# Variants of a minibinder against thioredoxin reductase

Target, thioredoxin reductase from Bacteria candidate phyla: MNRQYDLIIIGAGPAGLTAAIYAGRALLNTLLLERALPGGQLNETDCVENFPGFEEQISGPQLMGQMKRQAERFGAKIEIADVTAISVEGELLSVTSDSGTRFTRTIIVATGTKPRELTAAGAAKFKGRGLSYCATCDGYFFREKRILEVGAGDAGLTEALFLTKFVESVGIVVRHPQHAPNAFRAAPLLRRRAEENPKVHFLWNRVVTEILGEARLKAAKLKDLATGEEETIAIDGIFVNIGHIPATAFLRNILSLDEQGYIITDNRLQTNIPGIFAAGDVRSGVNRYAQAVVAASDGAITAIEVEKYLADRR

Starting binder, 64 residues: MLKRKYTYDEMSEIFKLAKKMLRENGLFSGGLIEDFMLEFAKGEHKSVEDAIENFIKRYREKNQ

Backbone model:
């Protein structure tokens, strides 16, 4: 069995799939490894309206499926494997997964991010039973129900406004006082739309400390950060969008990461290790955009730079 | 002991089926589908449908 590749790509989101397309066109012997979620987080989105080239909306799964077939058309190999380590092995690099160790000349890390989870008591118990991290997945379960949105950035307010199509009311939980400079991190237009929407109200200077219920979520306990007082409110659901965690834990001892765990690269998307590159939301700086088209651009750039790197070391 | 490895396309179809079956059983798919997919990828199963049904049953029993 030949286990030596020109390039191994870790992660099959937009960045990884785009890198595979470009590497395949460059005739690189390319393997793409994905842990368990084909298409990454985008695969959970029913409607993508802002990816250039699709004048009408397309589902996340359809978009990712088209990218995957495009990568395979150019000869990239795609497998399900859970990568747990990478290492320098003399002139080669190794990638270790649950299906064994593979050797390669270069690696692109495109592992993306995962949603930061709410740490309130009861959050794990009610995940999927009233607590959701995906409004587009789950919003219709809450028709005419009262819900909370935890998170007041662009994504949080966008979710809250989307949910108003289904729900009776949305309470937006904000951990800052109403007039604090950082009370809203969202764009001014989104803030105005949320403030003007009759189904939306704000719970300023609050954090959720506990989620309550039996078989399903029925209430949330909120703490007033100014007074320390706690209040329990009856609620049918909680949607959470409080940022993301980069999928870099397995890299801590080999790659340079910023303070939040994102991969540090130069302007050619190279990491601190020759032959290892990073692309997409996992990369420091790019993570603040969180857009499929931006991740795809990183994927293309890294594949081009990998080809140059390999050509220089013939 | 050997376990069956699923292809990317197979995992994509499994994802679609799991999402449908969770919804049919009144469970939110957000957050649960990733949990199922990770568990499914590591285990051995009689069938895809059986694995999904057992996952749903365990979640209902654990939280009822």

The site spanned two regions of the target. One, around R35 to G39 and including K68 and I80, met the binder's first helix and part of its second. The other ran from K127 to F142, with a glycine-containing loop, the acidic D138 and the aromatic F141 and F142. It received the loop between those binder helices, along with parts of the second and third helices.

All structures and effects on binding described here were computed, and none was measured. Each variant was compared with the working design, meaning the best sequence up to that point.

## 1. M37F

Binder M37, in the second helix, only grazed target A36. With phenylalanine in its place, computed binding went down, and methionine was retained. The variant could not be placed reliably on the target, so the cause was unclear, although a rigid ring may fit poorly where a flexible chain can adapt.

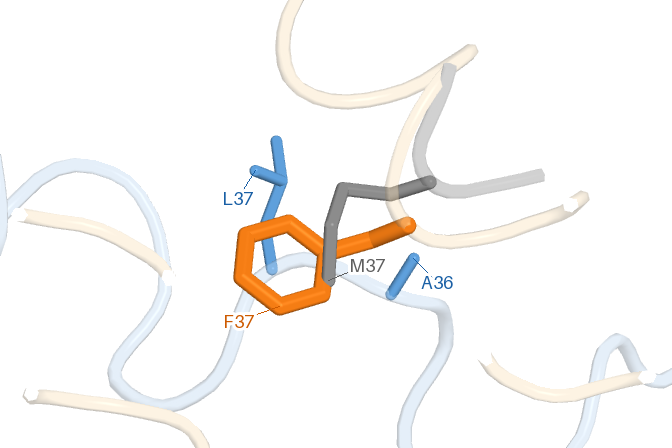
M37F beside target A36 and L37, with the old side chain in gray, the new one in orange and target residues in blue. Here and below, any dashes link polar atoms that lie close in one sampled model; the text goes by what most predictions agree on, which may be fewer bonds.

## 2. F28Y

In the binder's loop, F28 made a backbone hydrogen bond with target G128 and lay against G128, R129, G130, D138, F141 and F142. The tyrosine variant was predicted to bind worse and was set aside. No dependable model of its complex emerged. Tyrosine adds only a hydroxyl, which may have been costly to accommodate against this partly nonpolar surface.

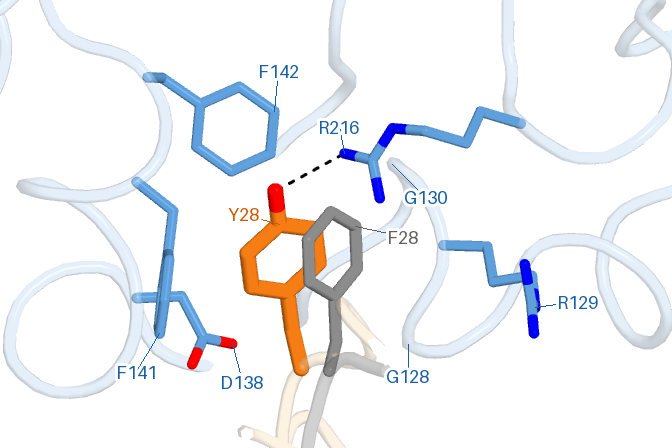
F28Y among target G128, R129, G130, D138, F141, F142 and R216.

## 3. R23P

R23, in the binder's first helix, formed a salt bridge with target D46, hydrogen-bonded to the backbone of C137 and rested on F141. Proline left computed binding about the same, so arginine stayed. Only the F141 contact survived the mutation, which suggests that the polar interactions of arginine contributed little net benefit.

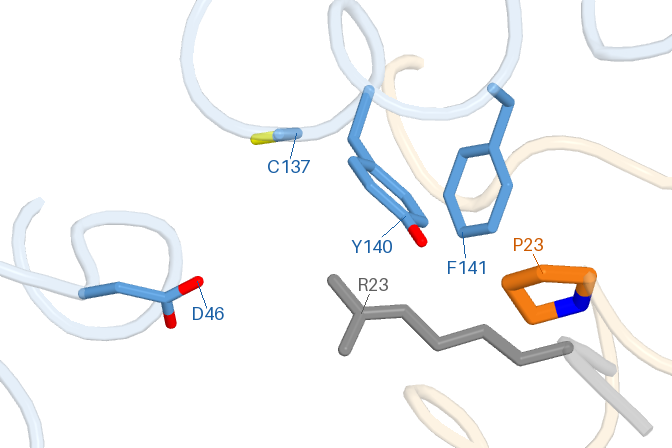
R23P with target D46, C137, Y140 and F141.

## 4. D35P

Binder D35, in the second helix, formed a salt bridge with target K127. The proline variant was predicted to bind about equally well and was not adopted. P35 had no persistent contact with the target. Proline usually strains a helix, and the contacts did not explain why it was tolerated here.

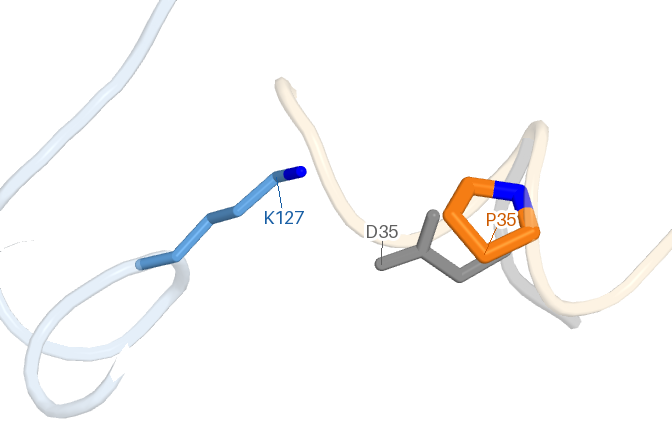
D35P near target K127.

## 5. R60Y

R60, in the binder's third helix, made only glancing contact with target R129. Computed binding went up with tyrosine, and R60Y entered the working design. Y60 packed against R129. The gain may have come from closer packing, from removing a positive charge beside the target's arginine, or from both.

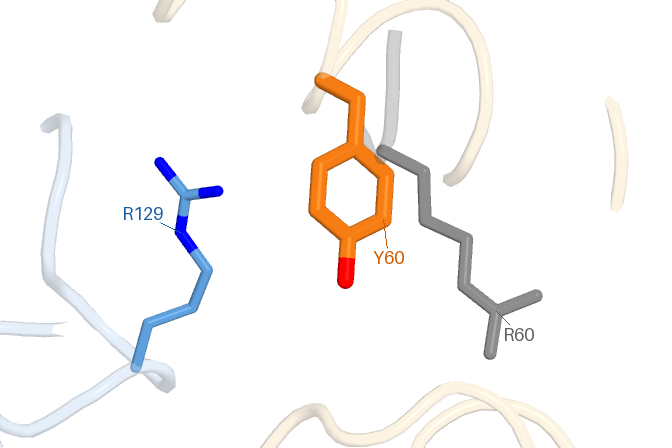
R60Y next to target R129.

## 6. F28L

In the updated working design, binder F28 contacted target G128, G130, D138, F141 and F142 and kept its backbone hydrogen bond with G128. Leucine was predicted to stabilize the complex and was carried forward, giving F28L/R60Y.

L28 preserved these interactions and also reached target S132. Elsewhere, binder G30 gained a backbone hydrogen bond with target Y133, while binder K19 lost its salt bridge with target D46. A smaller nonpolar side chain probably let the loop settle closer, which would also fit the poorer result with the larger, more polar tyrosine.

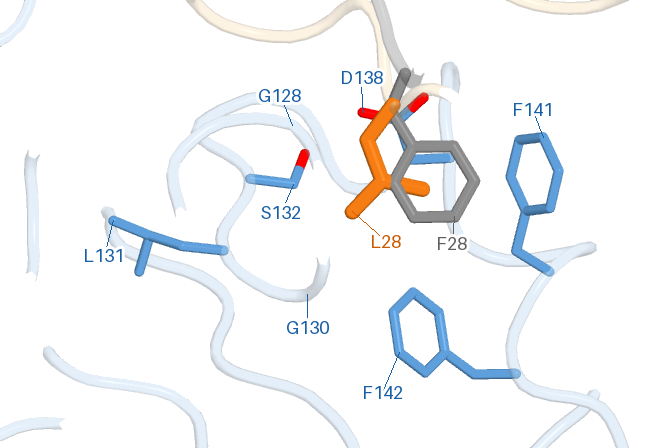
F28L among target G128, G130, L131, S132, D138, F141 and F142.

## 7. Y8D

From the binder's first helix, Y8 packed against target A12, P38, K68 and I78 and hydrogen-bonded to the backbone of G39. Computed binding fell sharply with aspartate, and the mutation was rejected. The resulting binding geometry was uncertain. A short, charged side chain presumably could replace neither the ring's broad packing nor the reach of its hydroxyl.

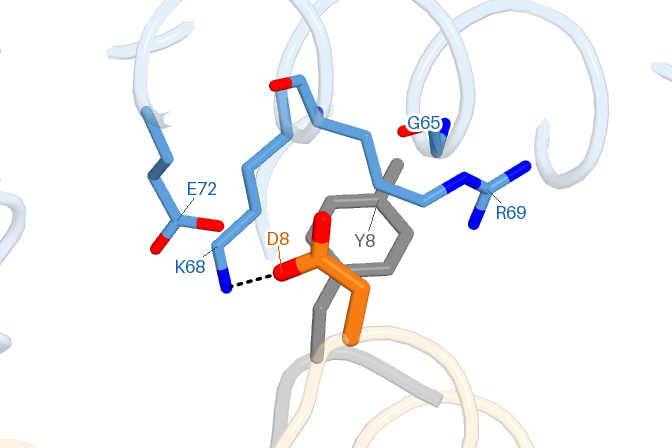
Y8D, with the old binder superimposed on the new pose and target G65, K68, R69 and E72 drawn.

## 8. E34Y

Binder E34, in the second helix, touched target L37 and lay near the similarly charged E44. Tyrosine made no appreciable difference to predicted binding, and the working design kept glutamate. Y34 still touched target L37, but binder M37 no longer did. Any relief of charge repulsion may have been small or offset by that loss.

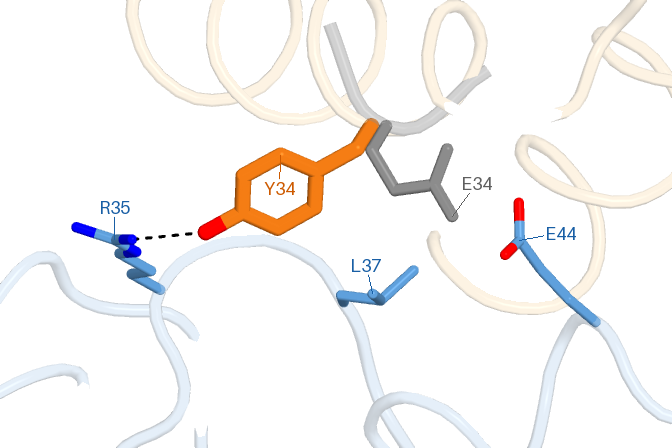
E34Y with target R35, L37 and E44.

## 9. S29K

The binder's loop residue S29 hydrogen-bonded through its backbone to target D138. Lysine was predicted to destabilize the complex severely and was discarded. The model gave no trustworthy placement from which to read contacts. Despite the nearby acid, a long, charged side chain may have been incompatible with the seating of this loop.

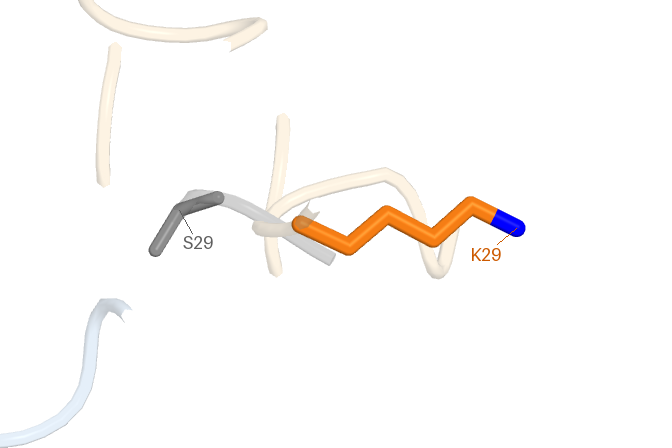
S29K, with the old binder superimposed on the new pose and no target residue near enough to be drawn.

## 10. L32Q

L32, in the binder's second helix, lay against target K127. The glutamine variant was predicted to bind much worse, so leucine remained.

Q32 still contacted target K127, but binder L28 lost its contact with target S132, and binder M37 shifted from target L37 to A36. Binder K19 regained its salt bridge with target D46, and binder D35 moved away from target E117. A polar amide may be a poor substitute for leucine against the hydrocarbon stem of a lysine, and it may also have unsettled the neighboring loop.

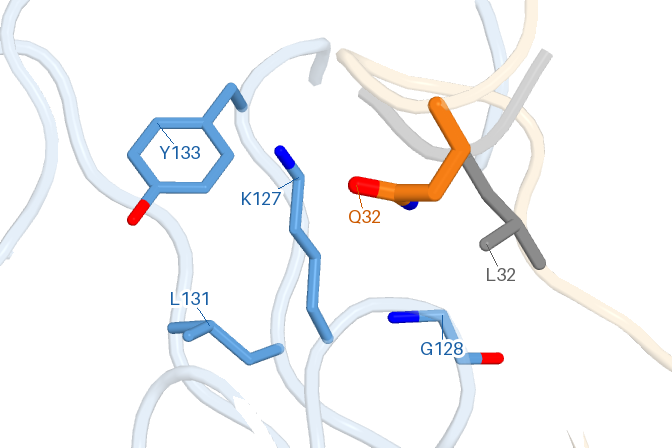
L32Q with target K127, G128, L131 and Y133.

## 11. D35L

Binder D35 paired with target K127 while sitting close to the acidic E117. Leucine lowered computed binding and was not kept.

L35 made no lasting target contact. Binder K5 lost a salt bridge with target D98 and approached the positive R102, binder M37 moved from target L37 to A36, and binder K42 met target D82. Proline had earlier removed the K127 salt bridge without penalty, so these wider shifts may have mattered more than that loss alone.

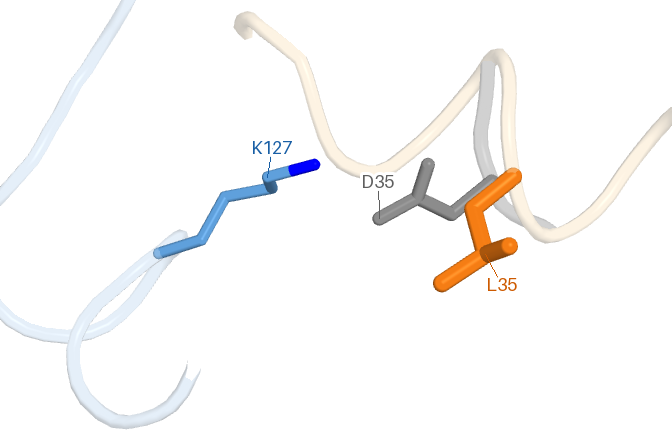
D35L near target K127.

## 12. A41S

A41, in the binder's second helix, rested on target A36. Computed binding was essentially unchanged with serine, and alanine was retained. S41 only brushed target R35 and A36, and the salt bridge between binder K5 and target D98 disappeared. Neither that bridge nor the alanine contact appeared to be critical.

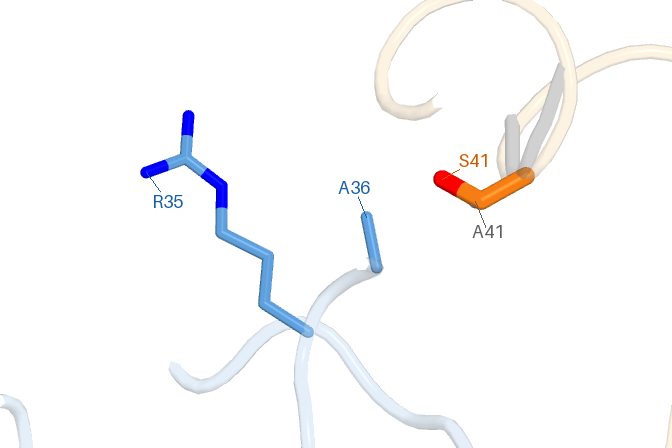
A41S beside target R35 and A36.

## 13. Y60L

Binder Y60 packed against target R129. The leucine variant was predicted to bind about as well, which left tyrosine in the working design. L60 hydrogen-bonded to R129 through its backbone. An aromatic ring thus seemed unnecessary, and the earlier gain may have owed more to removing the binder's arginine.

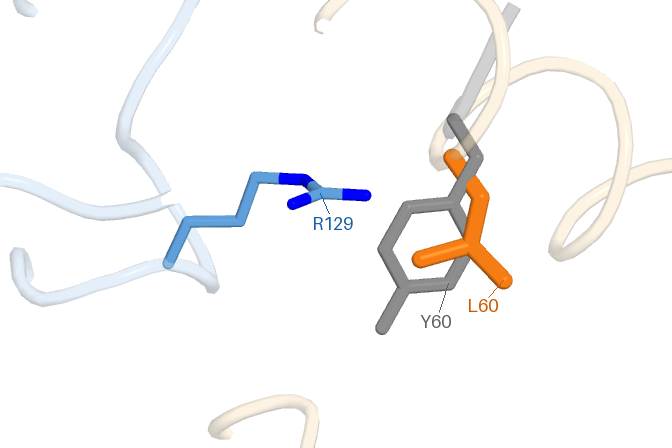
Y60L next to target R129.

## 14. S29V

Binder S29 engaged target D138 through a hydrogen bond from its backbone. With valine, computed binding rose substantially, and the mutation joined the working design.

V29 kept the same bond. Binder Y59 gained packing against target A124 and K127 and a hydrogen bond to the A124 backbone. Meanwhile, binder F15 lost contact with target E44, and binder E34 and M37 lost contact with target L37. Compact, β-branched valine may favor a suitable loop conformation in a way that neither serine nor lysine does, although its own contacts did not explain the gain.

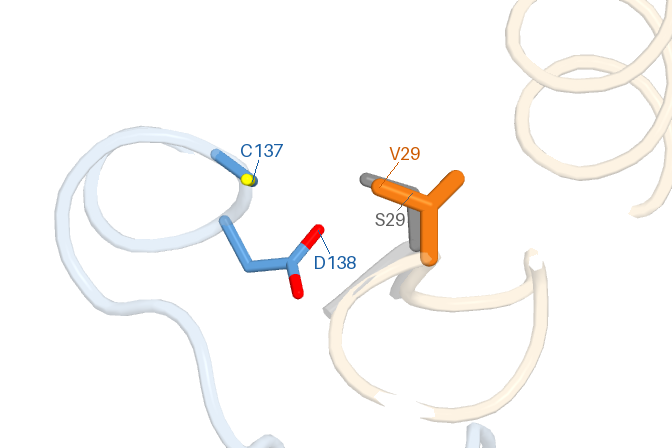
S29V with target C137 and D138.

## The final design and the preferences of the site

The best design of the series was F28L/S29V/R60Y. It was predicted to bind far better than the starting binder, and its interface was modelled with confidence.

Final sequence: MLKRKYTYDEMSEIFKLAKKMLRENGLLVGGLIEDFMLEFAKGEHKSVEDAIENFIKRYYEKNQ

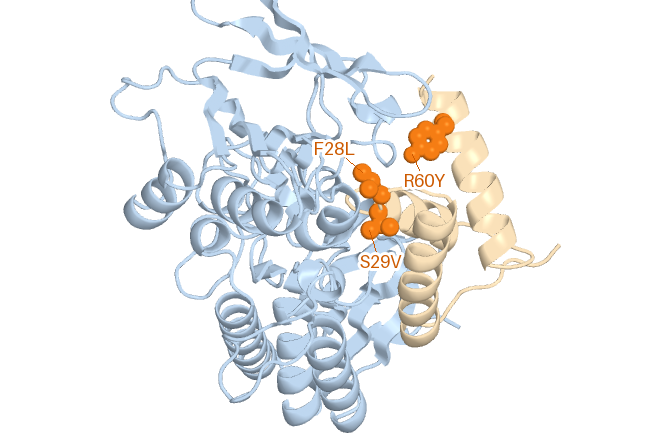
The whole final complex, with the target in pale blue, the binder in pale orange and the side chains of F28L/S29V/R60Y as orange spheres.

The predictions favored a binder loop at positions 28 to 30 whose backbone hydrogen-bonded to target G128, Y133 and D138. Its preferred side chains were nonpolar and modest in size, with leucine at 28 against target F141 and F142, and valine at 29. They also favored tyrosine at binder position 8 against target P38 and I78, leucine at 32 against target K127, and an uncharged residue such as tyrosine or leucine at 60 beside target R129.

Binder positions 23, 34 and 41 tolerated the one substitution tried at each, and position 35 accepted proline but not leucine. The mutations most to be avoided, according to the predictions, were Y8D, S29K and L32Q, each of which put charge or polarity at a key contact. Tyrosine at 28 and phenylalanine at 37 were also disfavored, though less strongly.